Interviewer: The target is an anti-sigma factor from Actinomycetes: MTEHSPAPADIQVVRIDELPTFEVTPGITGRLLPATDLIRAWAYDFAPGTRWPTTDHHVLEERYYVASGEIDDNGTTYPAGTYVVFSPGTSHRPGSTAGGRMIGLSDARDPGEPVTG

The starting nanobody, numbered sequentially, is: QVQLVESGGGLVQPGGSLRLSCVASGFTFSPGVIIIMGWFRQAPGKEREGLSLIKLDPIGTTSYSDSVKGRFTISRDNAKNTVYLQMNSLKPEDTAVYYCVAWRLVGDISSQYWGQGTQVTVSS

Co-folded model of the target and the binder:
């Protein structure tokens, strides 16, 4: 395993809206946030009526913050301002009926296994 | 194991062009895995700046930061695990170490891989 994190700086600052984007699936946009050997991070924008393409299974802890709009997850709608913690062994397939932004963090030791829908 | 090797950097005059290459090896492709490749740069004393990304799927959707849009073009060779950055109309401000990056996304978990970097110097 040769995952290589960016060289550390004492303080890393980004403007999320200025980062280049990639498409996860039609209607869901991702951005690379600074990661370290301890924490992986991401930002995902969900257009209205979208859902993550597969069920994600958490080998290690994951957290996210709903920065705008809402995120529909595990049968509950989380409005902006919601902070969620997923213990190891949990799963979800988040979406958004109205559209929303998720800012997430996960343990960098998670191996990242393929998920099935 | 995943490895990224950049090439094509060097010294160029303002207004000139360079083409960077990044050869990727060790990727495992399977259903449900998304691979994104792209380019970042870092000048001495500055934050790393994201420049361009390309999704490695049949569509090959690209994106660019405002700072390079119109001057830089990301592309890939469909037959090879190689991504290119064509840099035109270069300015002294483009002087930096340029890094190839790959992002392997499984579910919402991402792994990041970085090349060793290639120096681009734009000076008269």

Designer: All structures and outcomes here are computed predictions, unverified by measurement.

Interviewer: Is W103F, in the binder's CDR3, deleterious to binding?

Designer: No, it is predicted to be advantageous, and becomes the reference. Trp103 lies against target Phe22, Arg31 and Leu32, while phenylalanine keeps only Leu32. The smaller ring may fit more easily, though the contacts alone don't explain the gain.

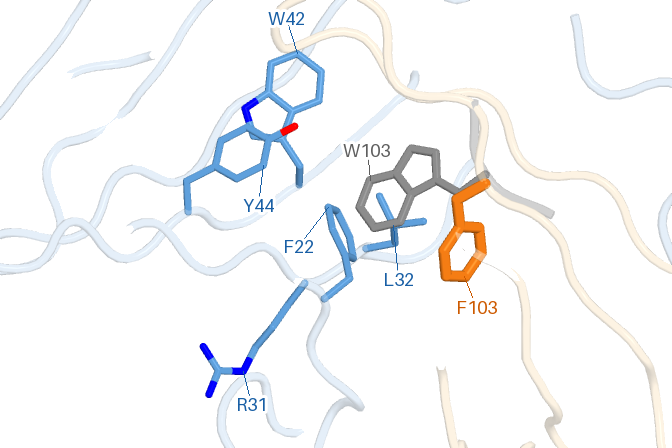
W103F near target Phe22, Arg31 and Leu32, with the old side chain gray, the new one orange and the target blue. Here and below, any dashes link polar atoms that lie close in one sampled model; the text counts only contacts that most of the models share.

Interviewer: How would you categorise V33D+S110F, in CDR1 and CDR3?

Designer: Strongly affinity-reducing, as modelled. Binder Val33 touches target Pro114, and binder Ser110 grazes target Leu32, Arg40 and Trp42. The variant has no reliable placement, so neither the new charge nor the bulk can be singled out.

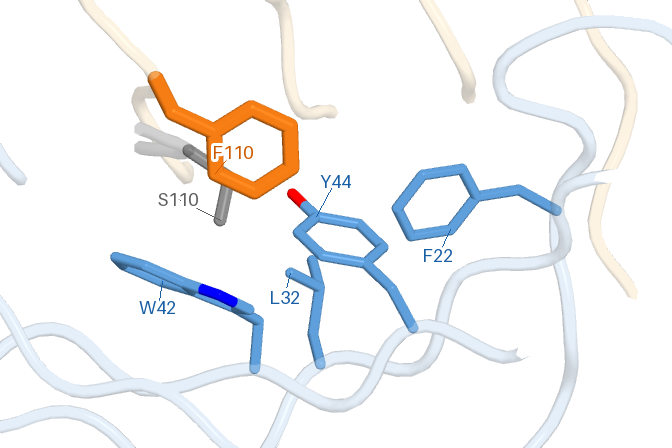
S110F laid onto the earlier pose, near target Leu32 and Trp42.

Interviewer: Is D108M+S111Y, in CDR3, expected to enhance or reduce affinity?

Designer: Expected to enhance it greatly, making this the reference. Asp108 hydrogen-bonds to target His92 but sits near the target's acidic Asp56 and Glu62. Methionine removes that like charge, keeps target Tyr44 and Trp52, and reaches Pro94 and Met102. Tyr111 trades serine's hydrogen bond to target Arg40 for packing there and along Gly112 to Pro114. The pose shifts, and either swap could be responsible.

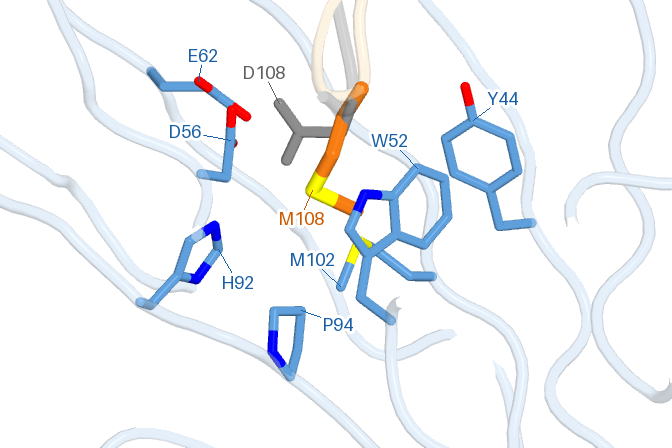
D108M among target Tyr44, Trp52, Asp56, Glu62 and Met102.

Interviewer: Would L53Q+R104H, in CDR2 and CDR3, make a stronger or weaker candidate?

Designer: Weaker, the prediction suggests. Leu53 covers target Pro20, Thr21 and Phe22, whereas glutamine bonds to the target's Glu23 backbone in a shifted pose. Histidine loses Arg104's salt bridge to target Glu113. Either loss could matter.

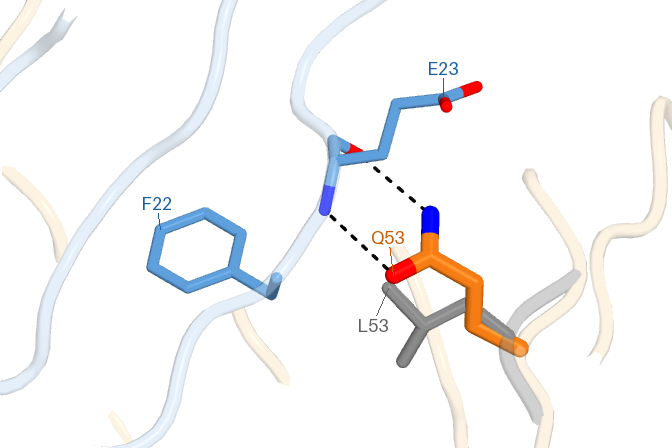
L53Q near target Phe22 and Glu23, with the old binder laid onto the new pose.

Interviewer: Is R104H+G107I, in CDR3, an upgrade over the reference?

Designer: No, a large predicted downgrade. The salt bridge disappears again. Gly107 only brushes target Trp52 and Asp56, while isoleucine rests against that aspartate, plausibly a poor partner for a greasy side chain.

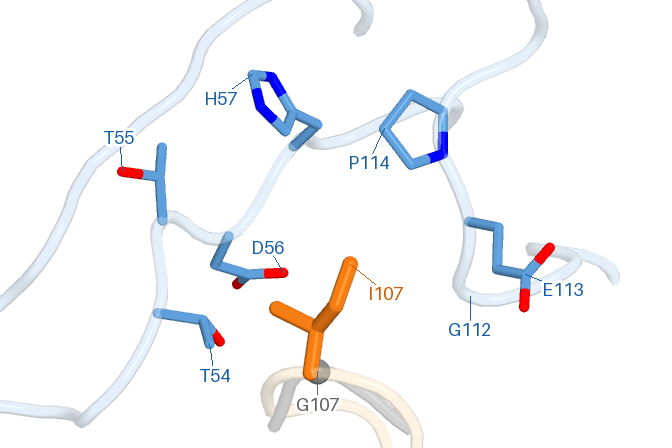
G107I beside target Asp56.

Interviewer: Would I36V+K55N, in CDR1 and CDR2, compromise the binder's hold?

Designer: Unlikely; the modelled hold tightens, and this becomes the reference. Valine keeps isoleucine's contact with target Phe22. Asparagine keeps lysine's bond to the target's Glu23 backbone and adds packing there. Binder Leu105 also reaches target Phe22, so shorter side chains may allow a closer fit, although binder Arg104 stops packing against target Glu113.

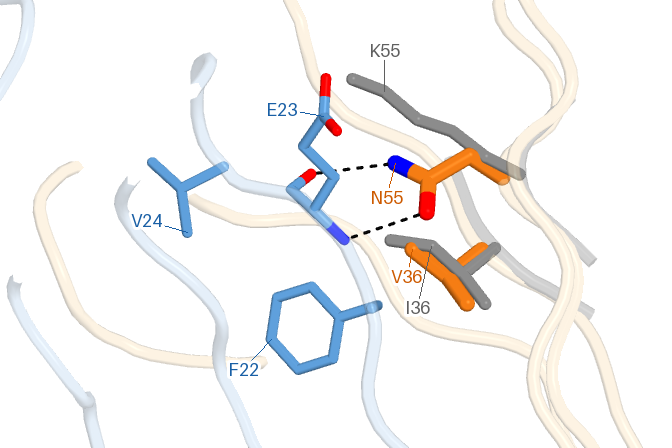
I36V+K55N along target Phe22, Glu23 and Val24.

Interviewer: Is F29H+N55V, in the same loops, deleterious?

Designer: Yes, severely, by prediction. Binder position 29 has no stable contact either way. Val55 loses asparagine's bond to target Glu23 and merely skims Phe22, making it the likelier cause.

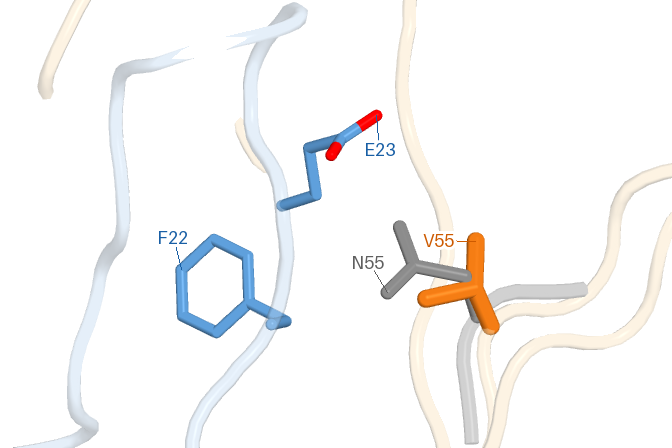
N55V near target Phe22 and Glu23.

Interviewer: Categorise F103L+Y111R, in CDR3: enhancing, reducing or neutral.

Designer: Affinity-neutral, as computed, so the reference stays. Leucine touches target Phe22 and Leu32, as Phe103 now does. Arg111, like tyrosine, lies against target Arg40 and bonds to nearby backbone, which perhaps offsets the like charge.

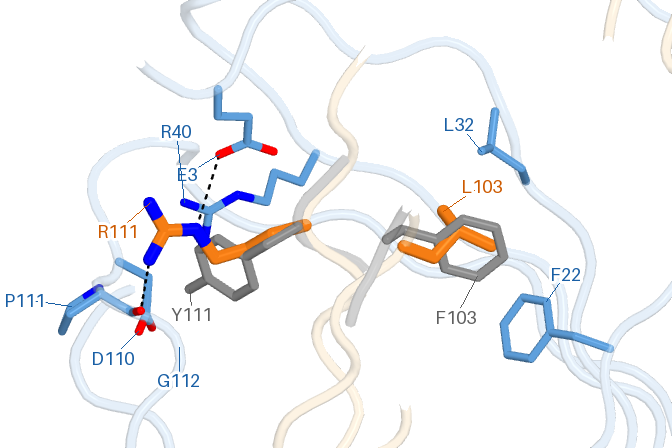
F103L+Y111R with target Phe22, Leu32, Arg40 and Pro111.

Interviewer: Is V36F, in CDR1, expected to enhance or reduce affinity?

Designer: Expected to reduce it sharply. The ring still meets target Phe22, but binder Ile34 loses target Val24, and binder Asn55 loses target Glu23. The extra bulk probably pushes its neighbours off that strand.

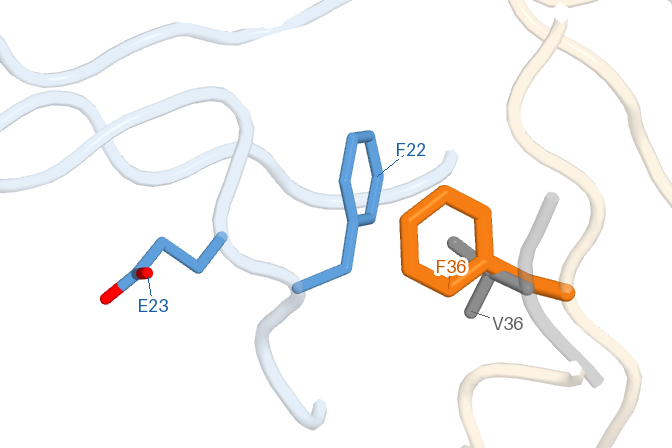
V36F beside target Phe22 and Glu23.

Interviewer: Would L105F+G107W, in CDR3, be a stronger or weaker candidate?

Designer: Much weaker, it seems from the model. Phe105 adds target Tyr44 to leucine's Phe22 and Trp52, and Trp107 reaches target Thr55 to His57. But the pose shifts, and binder Met108 loses its backbone bond to target Tyr44. Added contact may come at the expense of the loop's fit.

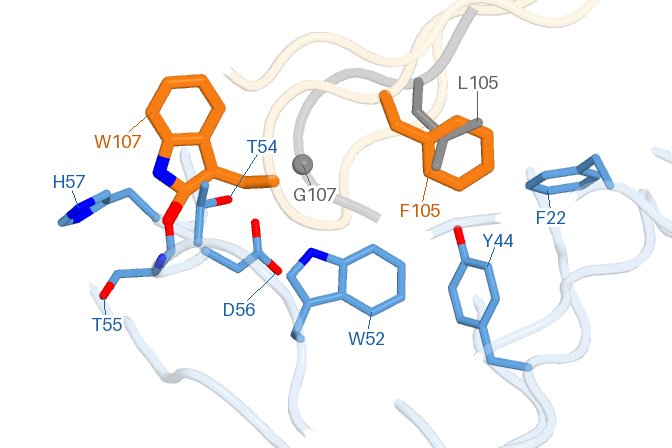
L105F+G107W near target Phe22, Tyr44, Trp52 and Thr55.

Interviewer: Is S30F+V106T, in CDR1 and CDR3, an upgrade?

Designer: No, a predicted sideways move, and it isn't kept. Ser30 hardly reaches target Val115, while phenylalanine meets Pro114 and Thr116. Thr106 keeps valine's contact with target Gly112 and bonds to its backbone. These additions bring no evident benefit.

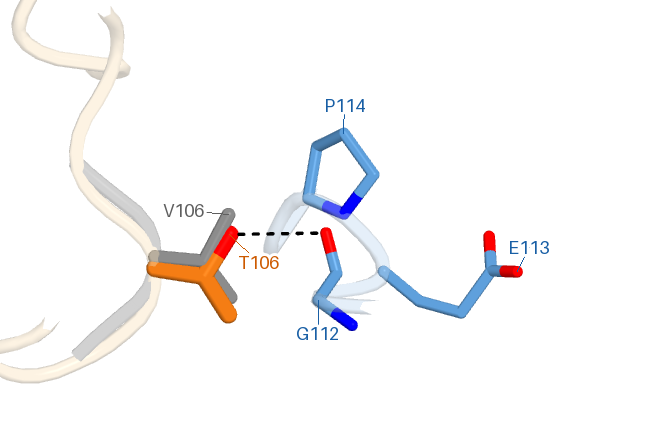
V106T beside target Gly112, Glu113 and Pro114.

Interviewer: Would F29P, in CDR1, compromise the hold?

Designer: Unlikely; the computed hold stays about the same, and the reference stands. Neither residue steadily touches the target, which probably explains the tolerance.

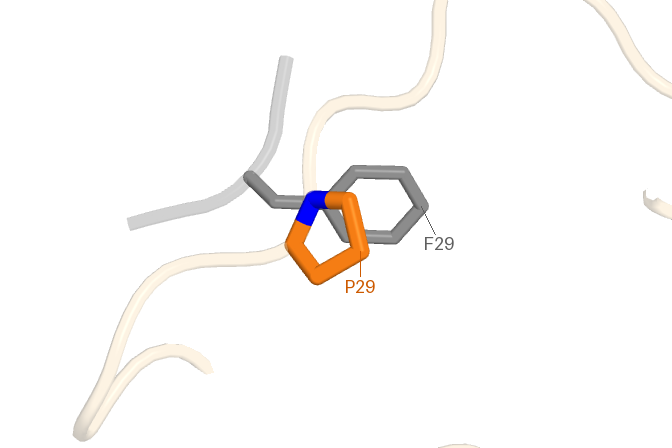
F29P, with no target residue close enough to draw.

Interviewer: Is Y111F+Y113R, in CDR3, deleterious?

Designer: Yes, it is predicted to be highly deleterious. Tyr111 lies against target Arg40, Pro111 and Gly112, bonding to the backbone of Asp110 and Gly112. Phenylalanine, lacking the hydroxyl, only grazes Arg40. That looks the likelier cause, since binder position 113 makes no lasting contact, but the swaps aren't separated.

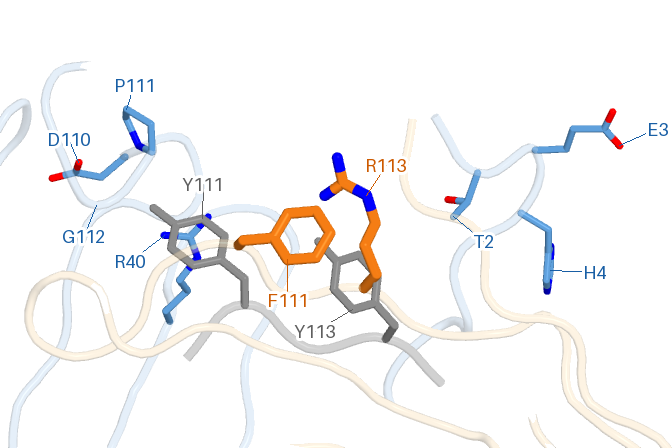
Y111F+Y113R with target Arg40, Asp110 and Gly112.

Interviewer: How would you categorise I34F+V36W, in CDR1?

Designer: Affinity-reducing, as modelled. Phe34 gives up isoleucine's contact with target Val24. Trp36 keeps target Phe22, but binder Asn55 again loses target Glu23, consistent with crowding from a large ring.

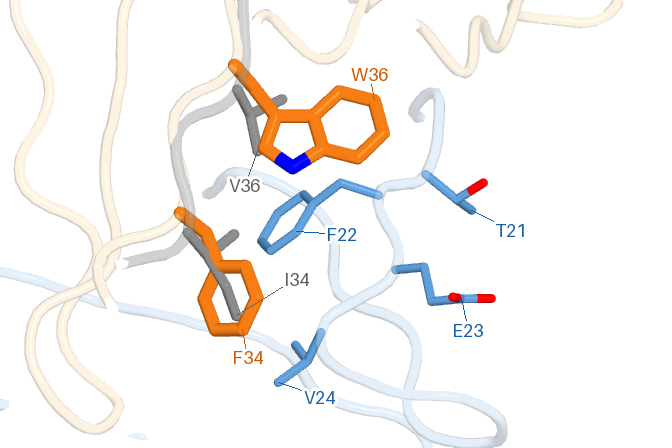
I34F+V36W along target Phe22, Glu23 and Val24.

Interviewer: Is N55M+F103E, in CDR2 and CDR3, expected to enhance or reduce affinity?

Designer: Expected to reduce it greatly. Met55 touches target Glu23 without asparagine's hydrogen bond. Glu103 puts a charge where phenylalanine meets the target's nonpolar Phe22 and Leu32. Both are plausible costs.

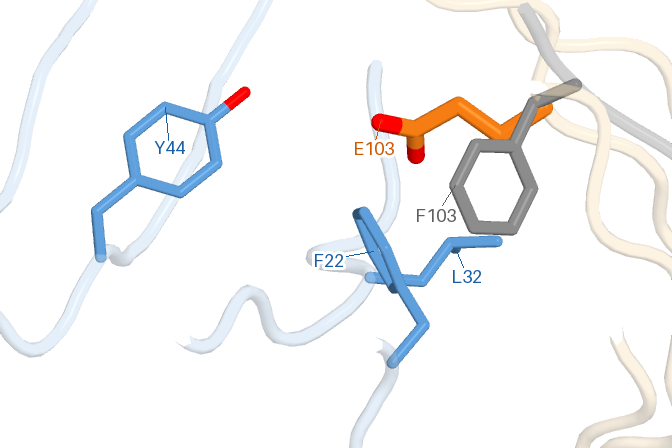
F103E near target Phe22, Leu32 and Tyr44.

Interviewer: Which design comes out best?

Designer: The one carrying I36V+K55N+W103F+D108M+S111Y, predicted to bind far better than the start, with a confidently modelled interface: QVQLVESGGGLVQPGGSLRLSCVASGFTFSPGVIIVMGWFRQAPGKEREGLSLINLDPIGTTSYSDSVKGRFTISRDNAKNTVYLQMNSLKPEDTAVYYCVAFRLVGMISYQYWGQGTQVTVSS

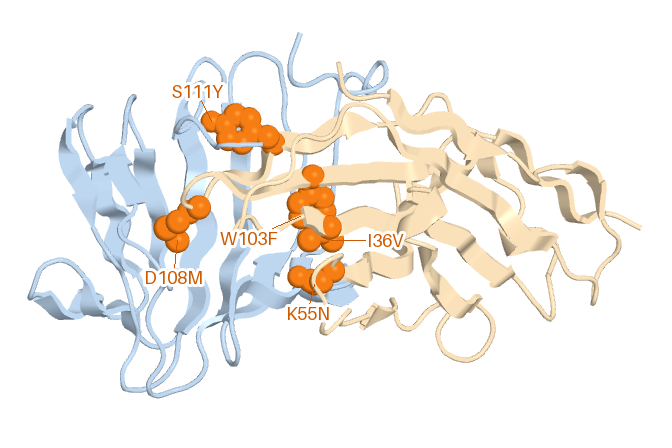
The final complex, target pale blue and binder pale orange, with side chains that differ from the start as orange spheres.

Interviewer: What does this target want from a binder?

Designer: In CDR3, the predictions favor an uncharged, flexible Met108 among target Tyr44, Trp52 and Met102, together with Tyr111, which both packs against target Arg40 and bonds to nearby backbone. They favor a medium-sized hydrophobic residue at binder position 103, phenylalanine or perhaps leucine, against target Phe22 and Leu32.

Along target Pro20 to Val24, they favor the binder's aliphatic Ile34, Val36 and Leu53, with Asn55 hydrogen-bonding to the backbone.

They disfavor a large ring at binder position 36. Judging only from paired swaps, they also disfavor bulk at 107 or 110, acids at 103 or 108, histidine at 104, and side chains unable to donate a hydrogen bond at 55 or 111.